# Residue replacements in a nanobody against a PIN family toxin

The target is a PIN family protein from Euzebyaceae, the toxin component of a toxin-antitoxin system.

Target sequence: MAEFLVDRSLGRHVVPNAVRAQGHTVHTLWSVYGDAEQDLADTEFLGDAGRHGWAVLTGDMRIRRVAHELAVVEAEGVRMFALPRGHLRGVEQAARFVDNLPAILRACDRPGPYIYAVLRDRIERRWP

Starting nanobody, numbered sequentially: EVQLVESGGGLVQPGGSLRLSCAASGRTSIILGMGWFRQAPGKGRELVASILLAGGSTYYPDSVEGRFTISRDNAKRMVYLQMNSLRAEDTAVYYCAARRRPGRIDEVDYWGQGTQVTVSS

The two are predicted to dock like this:
């Protein structure tokens, strides 16, 4: 069993519930931070995710272009799984994660830091 | 304008237990998380337990996991550290610490004055 943190790009319901239905613990920013999640910098939840051993699920690959956030991923050993395109709707996003969950879990056996793209039928390491 | 006051320290024999308490006062609504650090003579401060107050997520380093438990009572603005199976190497000054909402990443924003825990025969 793995623990995940779903970032705000994947919402509070469709993706978290789909992964929970597979028997895994899924945190949302709301469940962890309550009202504070609205003001939370990404570097803060990435730091907490690394410290707490939560693998991060996100709806896009933008973090690779944001140097200070990527630095936190590296420093805290964050294991991240991202959808490479941001056009998917919630049900399609959930299917991507659920269909690839066995591969995601195998990757989680290795410590971070890394970022994998979650494709239709496989995951691919995109960083480092 | 956030004050943290620790209590519950003292002298205990190896294998014994202590419960530390930390009362937060002032503008406590800005506190994101709280925790306990310890400092043995000649060493830096070491995190031993933390808790994110809204969701209750906890963290422990390996050296204390299974022996120490952090808990919270948000209504009373209290955080507790239950320390069991104490060892001589747990001897230190224990500090309550609080982290506020973002302004500076990964820093403790408020410290208590500390309470001494001594584990000795």
């Amino acid at each position: 069993m793995a623990e995940f943190l779903v970032d705000r790009s994947l919402g509070r319901h469709v993706v978290p519930n789909a992964v929970r239905a597979q028997g895994h613990t899924v945190h949302t920013l709301w469940s962890v931070y309550g009202d504070a999640e609205q003001d939370l910098a990404d570097t803060e939840f990435l730091g907490d995710a690394g410290r707490h051993g939560w693998a991060v699920l996100t709806g896009d690959m933008r973090i690779r272009r944001v140097a200070h956030e990527l630095a936190v991923v590296e420093a805290e050993g964050v294991r991240m799984f991202a959808l490479p395109r941001g056009h998917l709707r919630g049900v399609e996003q959930a299917a991507r994660f659920v269909d690839n969950l066995p591969a995601i879990l195998r990757a989680c056996d290795r410590p971070g830091p890394y970022i994998y793209a979650v494709l239709r039928d496989r995951i691919e390491r995109r960083w480092p | 304008e956030v004050q943290l006051v620790e209590s519950g320290g003292g002298l205990v024999q190896p294998g014994g237990s202590l419960r530390l308490s930390c009362a937060a006062s002032g503008r406590t609504s800005i506190i994101l998380g709280m925790g306990w650090f310890r400092q043995a003579p000649g060493k830096g401060r070491e995190l031993v337990a933390s808790i994110l107050l809204a969701g209750g997520s906890t963290y422990y380093p390996d050296s204390v996991e299974g022996r120490f438990t952090i808990s919270r009572d948000n209504a009373k603005r209290m955080v507790y550290l239950q320390m069991n199976s104490l060892r001589a190497e747990d001897t230190a000054v224990y500090y309550c610490a609080a982290r506020r909402r973002p302004g500076r990443i990964d820093e403790v924003d408020y410290w208590g004055q500390g309470t001494q825990v001594t584990v000795s025969s």

All structures and binding changes described here are computed from modelled interfaces rather than measured.

## Round 1: Ser57 to Val

Ser57, in the nanobody's CDR2, rests against target Trp54. With valine there, predicted affinity is essentially unchanged, and the starting design remains the current lead. Valine also reaches target Val32 and His52, so a small hydrophobic group seems to fit without adding much.

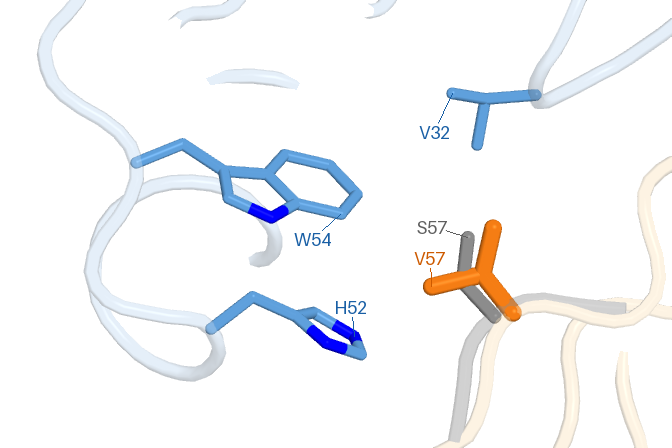
Ser57 to Val near target Val32, His52 and Trp54, with the old side chain gray, the new one orange and target residues blue. Each close-up shows one of several predicted models, with close polar atoms joined by dashes; only those that persist from model to model count as bonds in the text.

## Round 2: Ala54 to Ser, Gly55 to Thr, Arg101 to Pro

In CDR2, Ala54 touches target Tyr33, and Gly55 forms a backbone-to-backbone hydrogen bond with target Val32. Arg101, in CDR3, lies against target Ala36. The variant ranks lower and is discarded. It has no reliable pose; threonine and proline both restrict the backbone, but no single replacement can be blamed.

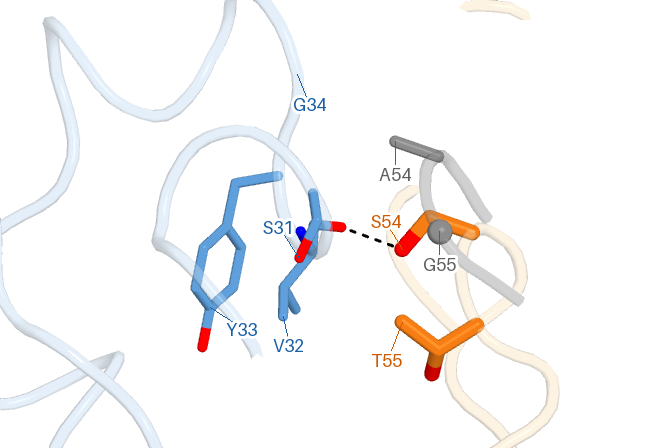
Ala54 to Ser and Gly55 to Thr beside target Ser31, Val32, Tyr33 and Gly34.

## Round 3: Leu52 to Lys, Gly55 to Met, Tyr59 to Asp

These CDR2 residues meet the target at Tyr33 and Asp48 (Leu52), the Val32 backbone (Gly55) and Arg51 (Tyr59). Predicted affinity falls, and the current lead stands. The binder's placement becomes uncertain. Although lysine and aspartate could complement nearby target charges, the lost nonpolar surface or the added bulk at 55 may matter more.

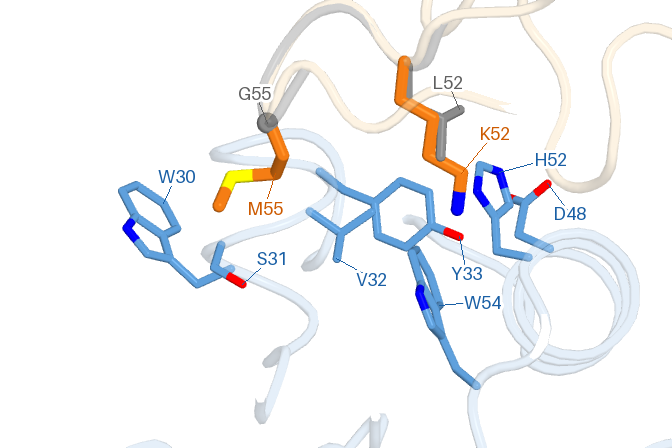
Gly55 to Met and Leu52 to Lys, overlaid on the earlier pose near target Val32, Tyr33 and Asp48.

## Round 4: Leu32 to Met

The binder's Leu32, in CDR1, sits against target Tyr33. This conservative replacement is expected to hurt and is dropped. No dependable pose emerges, though branched leucine may fit the ring better than flexible methionine.

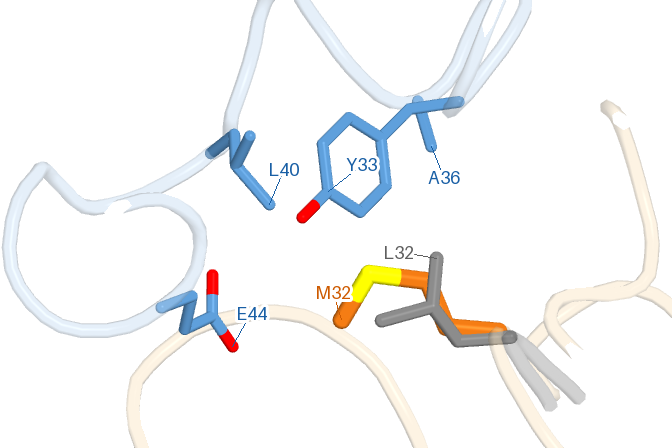
Leu32 to Met with target Tyr33, Ala36, Leu40 and Glu44.

## Round 5: Ser57 to Arg

Arginine replaces the serine next to target Trp54. The predicted effect is negative, so serine stays. The complex cannot be modelled with confidence, and since valine is tolerated, arginine's length or charge is the likely difficulty.

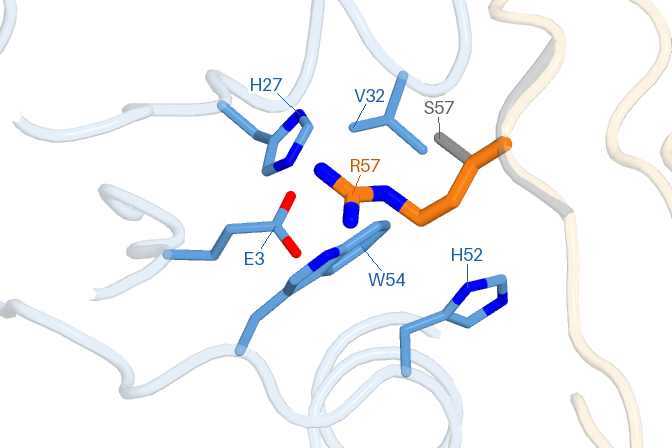
Ser57 to Arg, overlaid on the earlier pose near target His27, Val32, His52 and Trp54.

## Round 6: Ile105 to Ala

Ile105, in CDR3, only grazes target Thr43. The alanine variant ranks about level with the current lead and is not adopted. Its contacts with target Thr43 and Glu44 are similarly faint, suggesting that isoleucine contributes little.

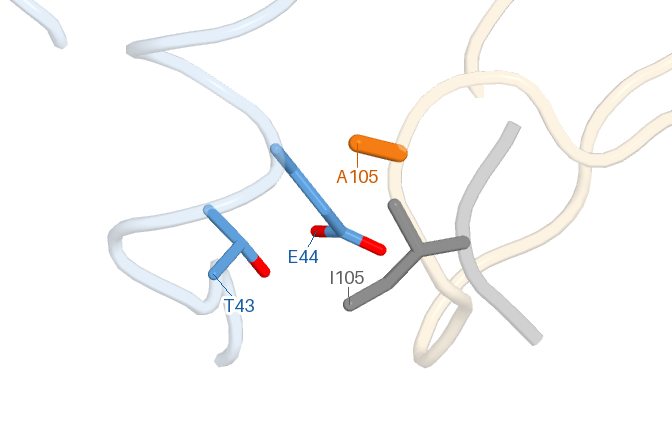
Ile105 to Ala beside target Thr43 and Glu44.

## Round 7: Leu52 to Phe, Ser57 to Val, Gly103 to Lys

Leu52 contacts target Tyr33 and Asp48, Ser57 meets target Trp54, and Gly103 in CDR3 brushes target Glu44. Predicted affinity rises, and this variant becomes the current lead.

Phe52 keeps leucine's partners and adds target Val32 and His52, while Val57 and Lys103 touch what their predecessors did. Elsewhere, binder Tyr59 reaches His52, Arg101 forms a salt bridge with target Asp39, and binder Asp106 is no longer near the like charge of target Glu76. Valine alone is neutral, so fuller aromatic packing at 52 or positive charge at 103 may be responsible, but neither is isolated.

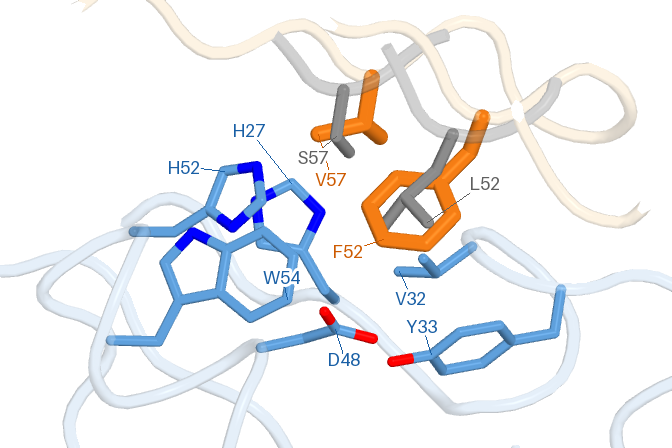
Leu52 to Phe and Ser57 to Val among target Val32, Tyr33, Asp48, His52 and Trp54.

## Round 8: Gly55 to Asp, Arg101 to Asn, Pro102 to Gly

Gly55 bonds to the target's Val32 backbone, Arg101 engages target Ala36 and Asp39, and Pro102 lightly touches target Leu40 and Glu44. The variant ranks far lower and is set aside. No trustworthy pose remains. Removing a positive charge and adding a negative one plausibly suits this acidic surface poorly, though the loop backbones may also be disturbed.

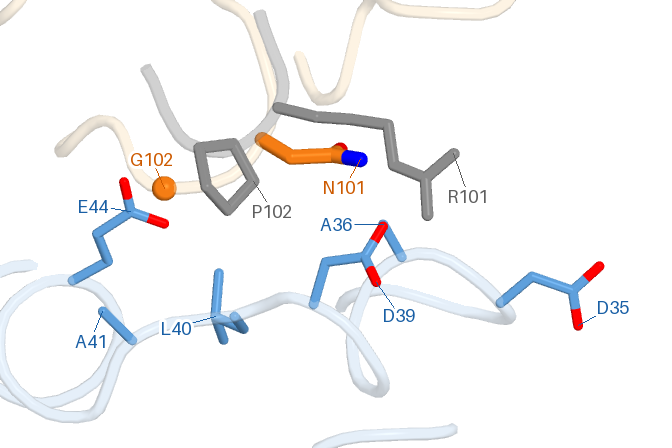
Arg101 to Asn and Pro102 to Gly, overlaid on the earlier pose near target Ala36, Asp39, Leu40 and Glu44.

## Round 9: Arg101 to Pro

Here Arg101, with its contact to target Ala36 and salt bridge to Asp39, is replaced alone. Predicted affinity falls sharply, so arginine is retained. The pose is unresolved. Proline removes both the charge and the backbone NH and constrains the loop, any of which could account for the loss.

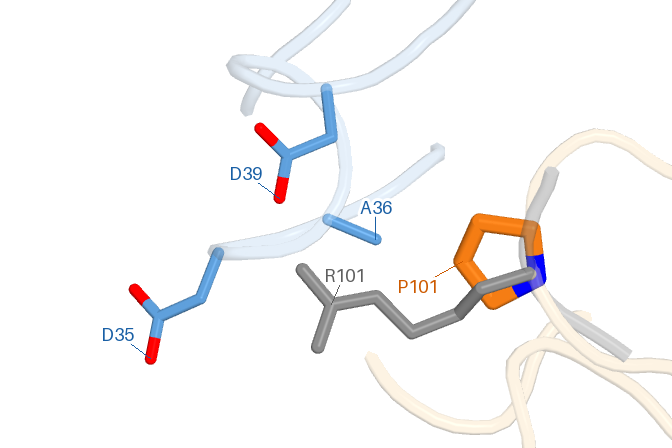
Arg101 to Pro beside target Asp35, Ala36 and Asp39.

## Round 10: Pro102 to Lys

Pro102 makes only marginal contact with target Leu40 and Glu44. The predicted effect of lysine is positive, and the variant takes over as the current lead. The backbone of Lys102 now hydrogen bonds to Glu44. Unlike proline, lysine has an NH to donate, and its charge probably suits the surrounding carboxylates.

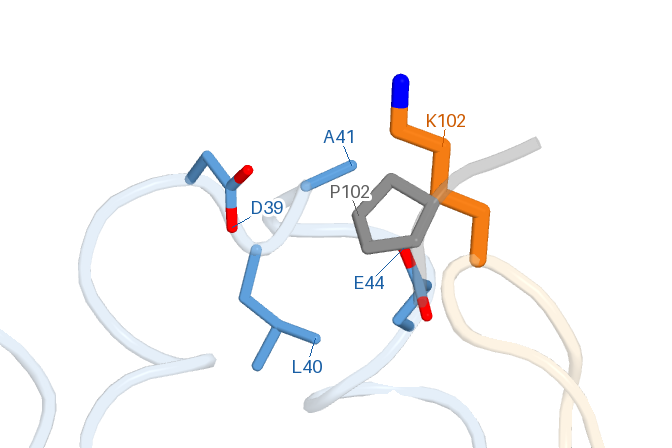
Pro102 to Lys with target Asp39, Leu40, Ala41 and Glu44.

## Round 11: Ala54 to Phe

Ala54 offers just a methyl group to target Tyr33. Phenylalanine leaves predicted affinity about where it was and is not carried forward. The ring spreads over target Trp30, Ser31, Tyr33 and Gly34, so there appears to be room, but wider contact brings no evident reward.

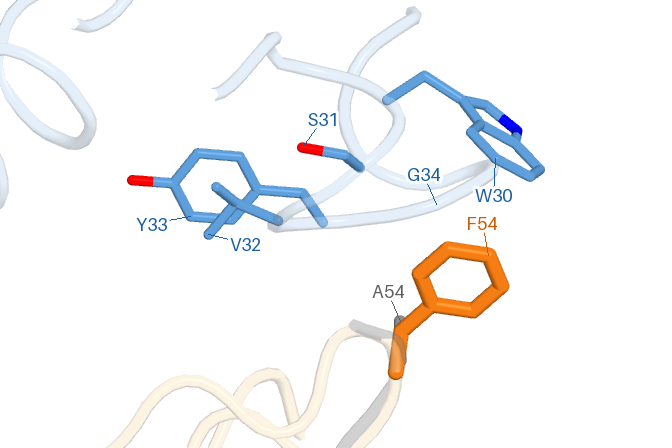
Ala54 to Phe along target Trp30, Ser31, Val32, Tyr33 and Gly34.

## Round 12: Val57 to Phe

Val57 lies against target Trp54. Phenylalanine is expected to hurt substantially, and valine stays. The ring touches target His27, Val32 and Trp54. Binder Leu32 and Arg101 gain packing against target Leu40 and Asp39, respectively, but Tyr59 loses target His52. As with arginine, the side chain may be too large, here nudging the binder out of position.

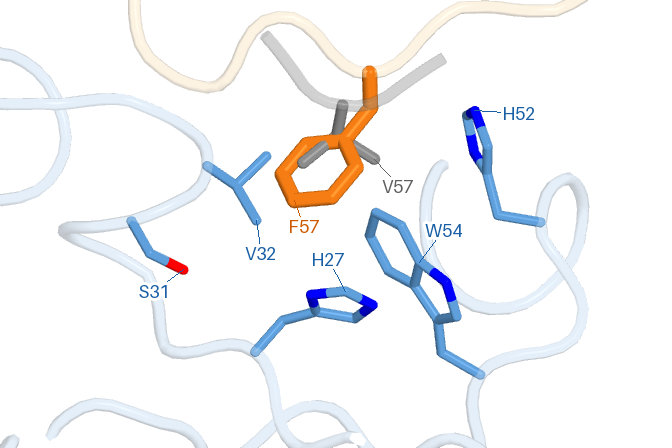
Val57 to Phe near target His27, Val32, His52 and Trp54.

## Round 13: Ile105 to Trp

In the current lead, Ile105 has no consistent target contact. With tryptophan, predicted affinity rises markedly, making this the new lead.

Trp105 lies against target Arg51, as does the framework residue Leu47. Binder Lys102 hydrogen bonds to the backbone of target Asp39 and Arg104 settles against target Glu44, while Arg99 gives up a salt bridge to Glu44. A broad indole suits arginine, possibly through a cation–π interaction, and seems to reseat CDR3 as well.

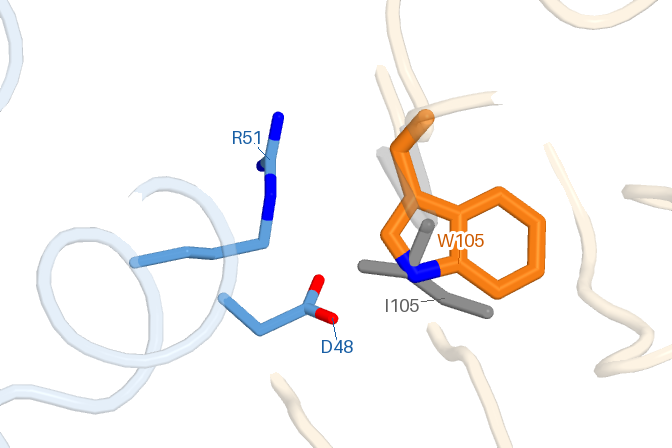
Ile105 to Trp beside target Asp48 and Arg51.

## Round 14: Trp105 to Leu

Leucine replaces the indole resting on target Arg51. The predicted effect is strongly negative, and tryptophan is kept. Leu105 merely skims target Thr43 and Val72. The contacts just gained by Leu47, Lys102 and Arg104 disappear, and the salt bridge from Arg99 to target Glu44 returns. This reversal suggests that hydrophobicity alone is insufficient and that the large ring supports the whole arrangement.

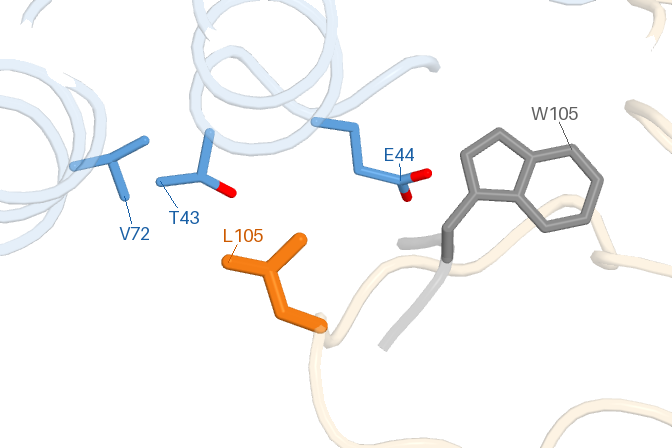
Trp105 to Leu near target Thr43, Glu44 and Val72, with the old binder overlaid on the new pose.

## Round 15: Lys103 to Glu

Lys103 has only a glancing contact with target Glu44. The charge reversal ranks far lower and is rejected. The backbones of Glu103 and Lys102 both hydrogen bond to Glu44, which Lys102 also lies against, but Lys102 loses its bond to target Asp39 and Arg104 leaves Glu44. Repulsion from the acidic surface probably rearranges the loop, at a cost the new bonds do not repay.

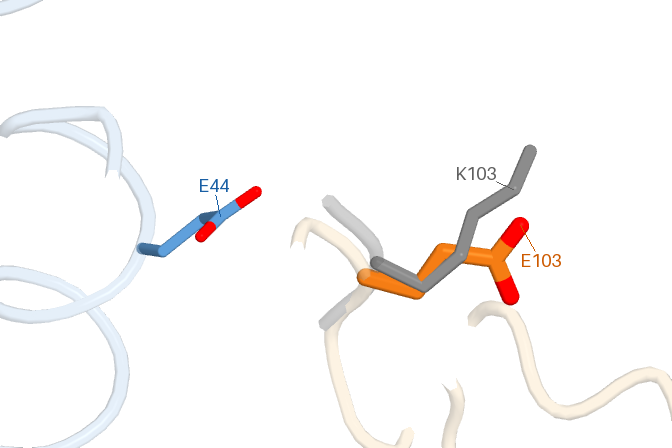
Lys103 to Glu beside target Glu44.

## Round 16: Val57 to Asp, Lys102 to Gly, Trp105 to Asp

Val57 now touches target Val32 and Trp54, Lys102 lies along target Asp39 and bonds to its backbone, and Trp105 covers target Arg51. Predicted affinity falls steeply, leaving the current lead in place. The binder has no well-defined position. Losing tryptophan might suffice, given round 14, although aspartate in the nonpolar site at 57 and the lost lysine may contribute.

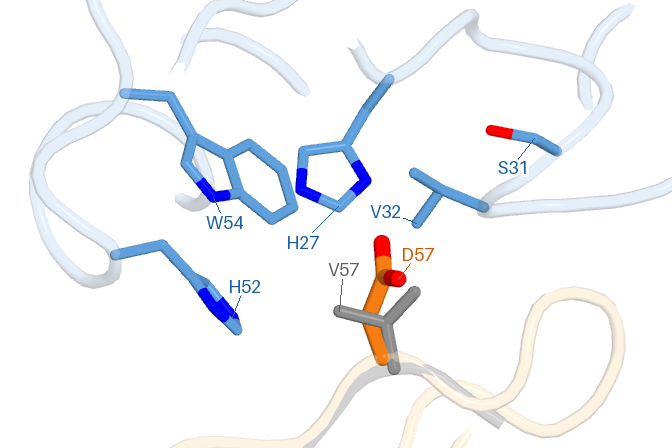
Val57 to Asp, overlaid on the earlier pose near target His27, Val32, His52 and Trp54.

## Round 17: Gly55 to Arg, Arg101 to Tyr, Lys103 to Arg

Gly55 holds the backbone bond to target Val32, Arg101 rests on target Ala36, and Lys103 is just within reach of target Glu44. Together the replacements are expected to hurt considerably, and none is kept. Arg55 contacts target Trp30 and Ser31 but lacks the Val32 bond, whereas Tyr101 and Arg103 preserve the earlier contacts. The missing bond and the lost charge at 101 are both plausible causes.

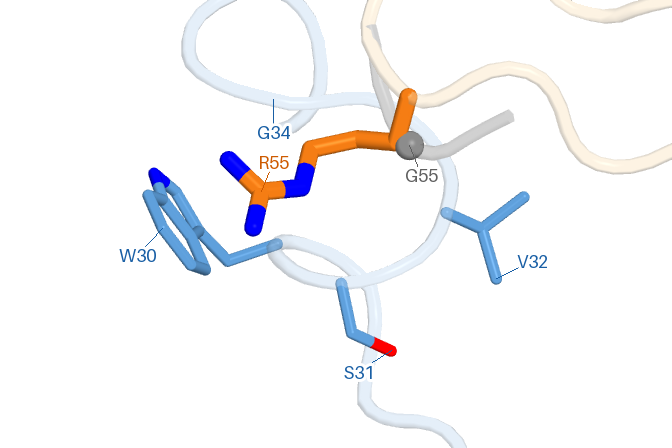
Gly55 to Arg near target Trp30, Ser31, Val32 and Gly34.

## Round 18: Phe52 to Leu, Val57 to Asp, Trp105 to Ala

On the target, Phe52 contacts Val32, Tyr33 and Asp48, Val57 meets Val32 and Trp54, and Trp105 lies against Arg51. This variant ranks far lower, and the current lead is unchanged. Its pose is too uncertain to interpret. Packing is presumably weakened in both CDR2 and CDR3, in shares that cannot be separated.

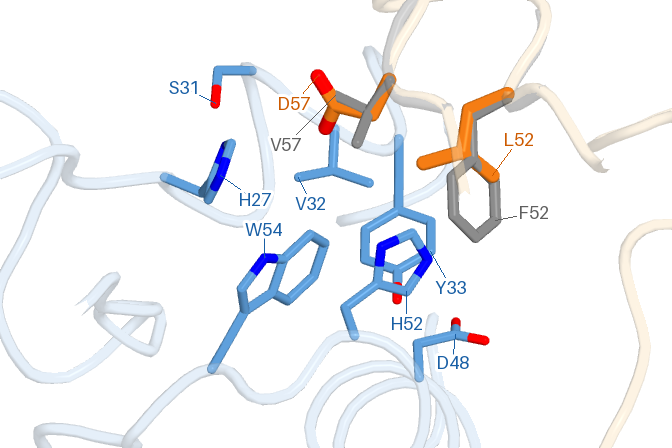
Phe52 to Leu and Val57 to Asp, overlaid on the earlier pose near target Val32, Tyr33, Asp48 and Trp54.

## The final design

The best design is that of round 13, which carries Leu52 to Phe, Ser57 to Val, Pro102 to Lys, Gly103 to Lys and Ile105 to Trp. Its predicted affinity is far above that of the start, and its interface is modelled with confidence.

Final sequence: EVQLVESGGGLVQPGGSLRLSCAASGRTSIILGMGWFRQAPGKGRELVASIFLAGGVTYYPDSVEGRFTISRDNAKRMVYLQMNSLRAEDTAVYYCAARRRKKRWDEVDYWGQGTQVTVSS

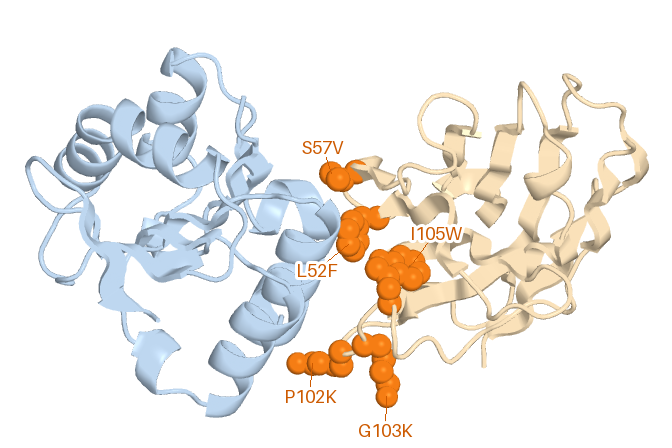
The final complex, with the target pale blue, the binder pale orange and side chains that differ from the start as orange spheres.

## What the target asks of a binder

Around target Val32, Tyr33 and Trp54, the predictions favor closely fitted, uncharged side chains. On the binder, these are leucine at 32, phenylalanine at 52 (introduced only in combination) and a small residue such as valine or serine at 57. Extra bulk at 54 brings no clear gain. Gly55 seems worth keeping for its backbone bond, although it is never replaced alone.

At target Arg51, the predictions favor tryptophan at binder position 105, flanked by Leu47 and Tyr59. The target's acidic residues appear to want a positively charged CDR3: Arg99 pairs with Asp48, Arg104 pairs with Glu76 and touches Glu44, and Lys102 bonds to the Asp39 backbone. Arg101 and Lys103 also seem worth retaining, despite their modest direct contacts.

The predictions disfavor methionine at 32, large side chains at 57, proline at 101 or 102, negative charge at 103, and an aliphatic residue in place of Trp105.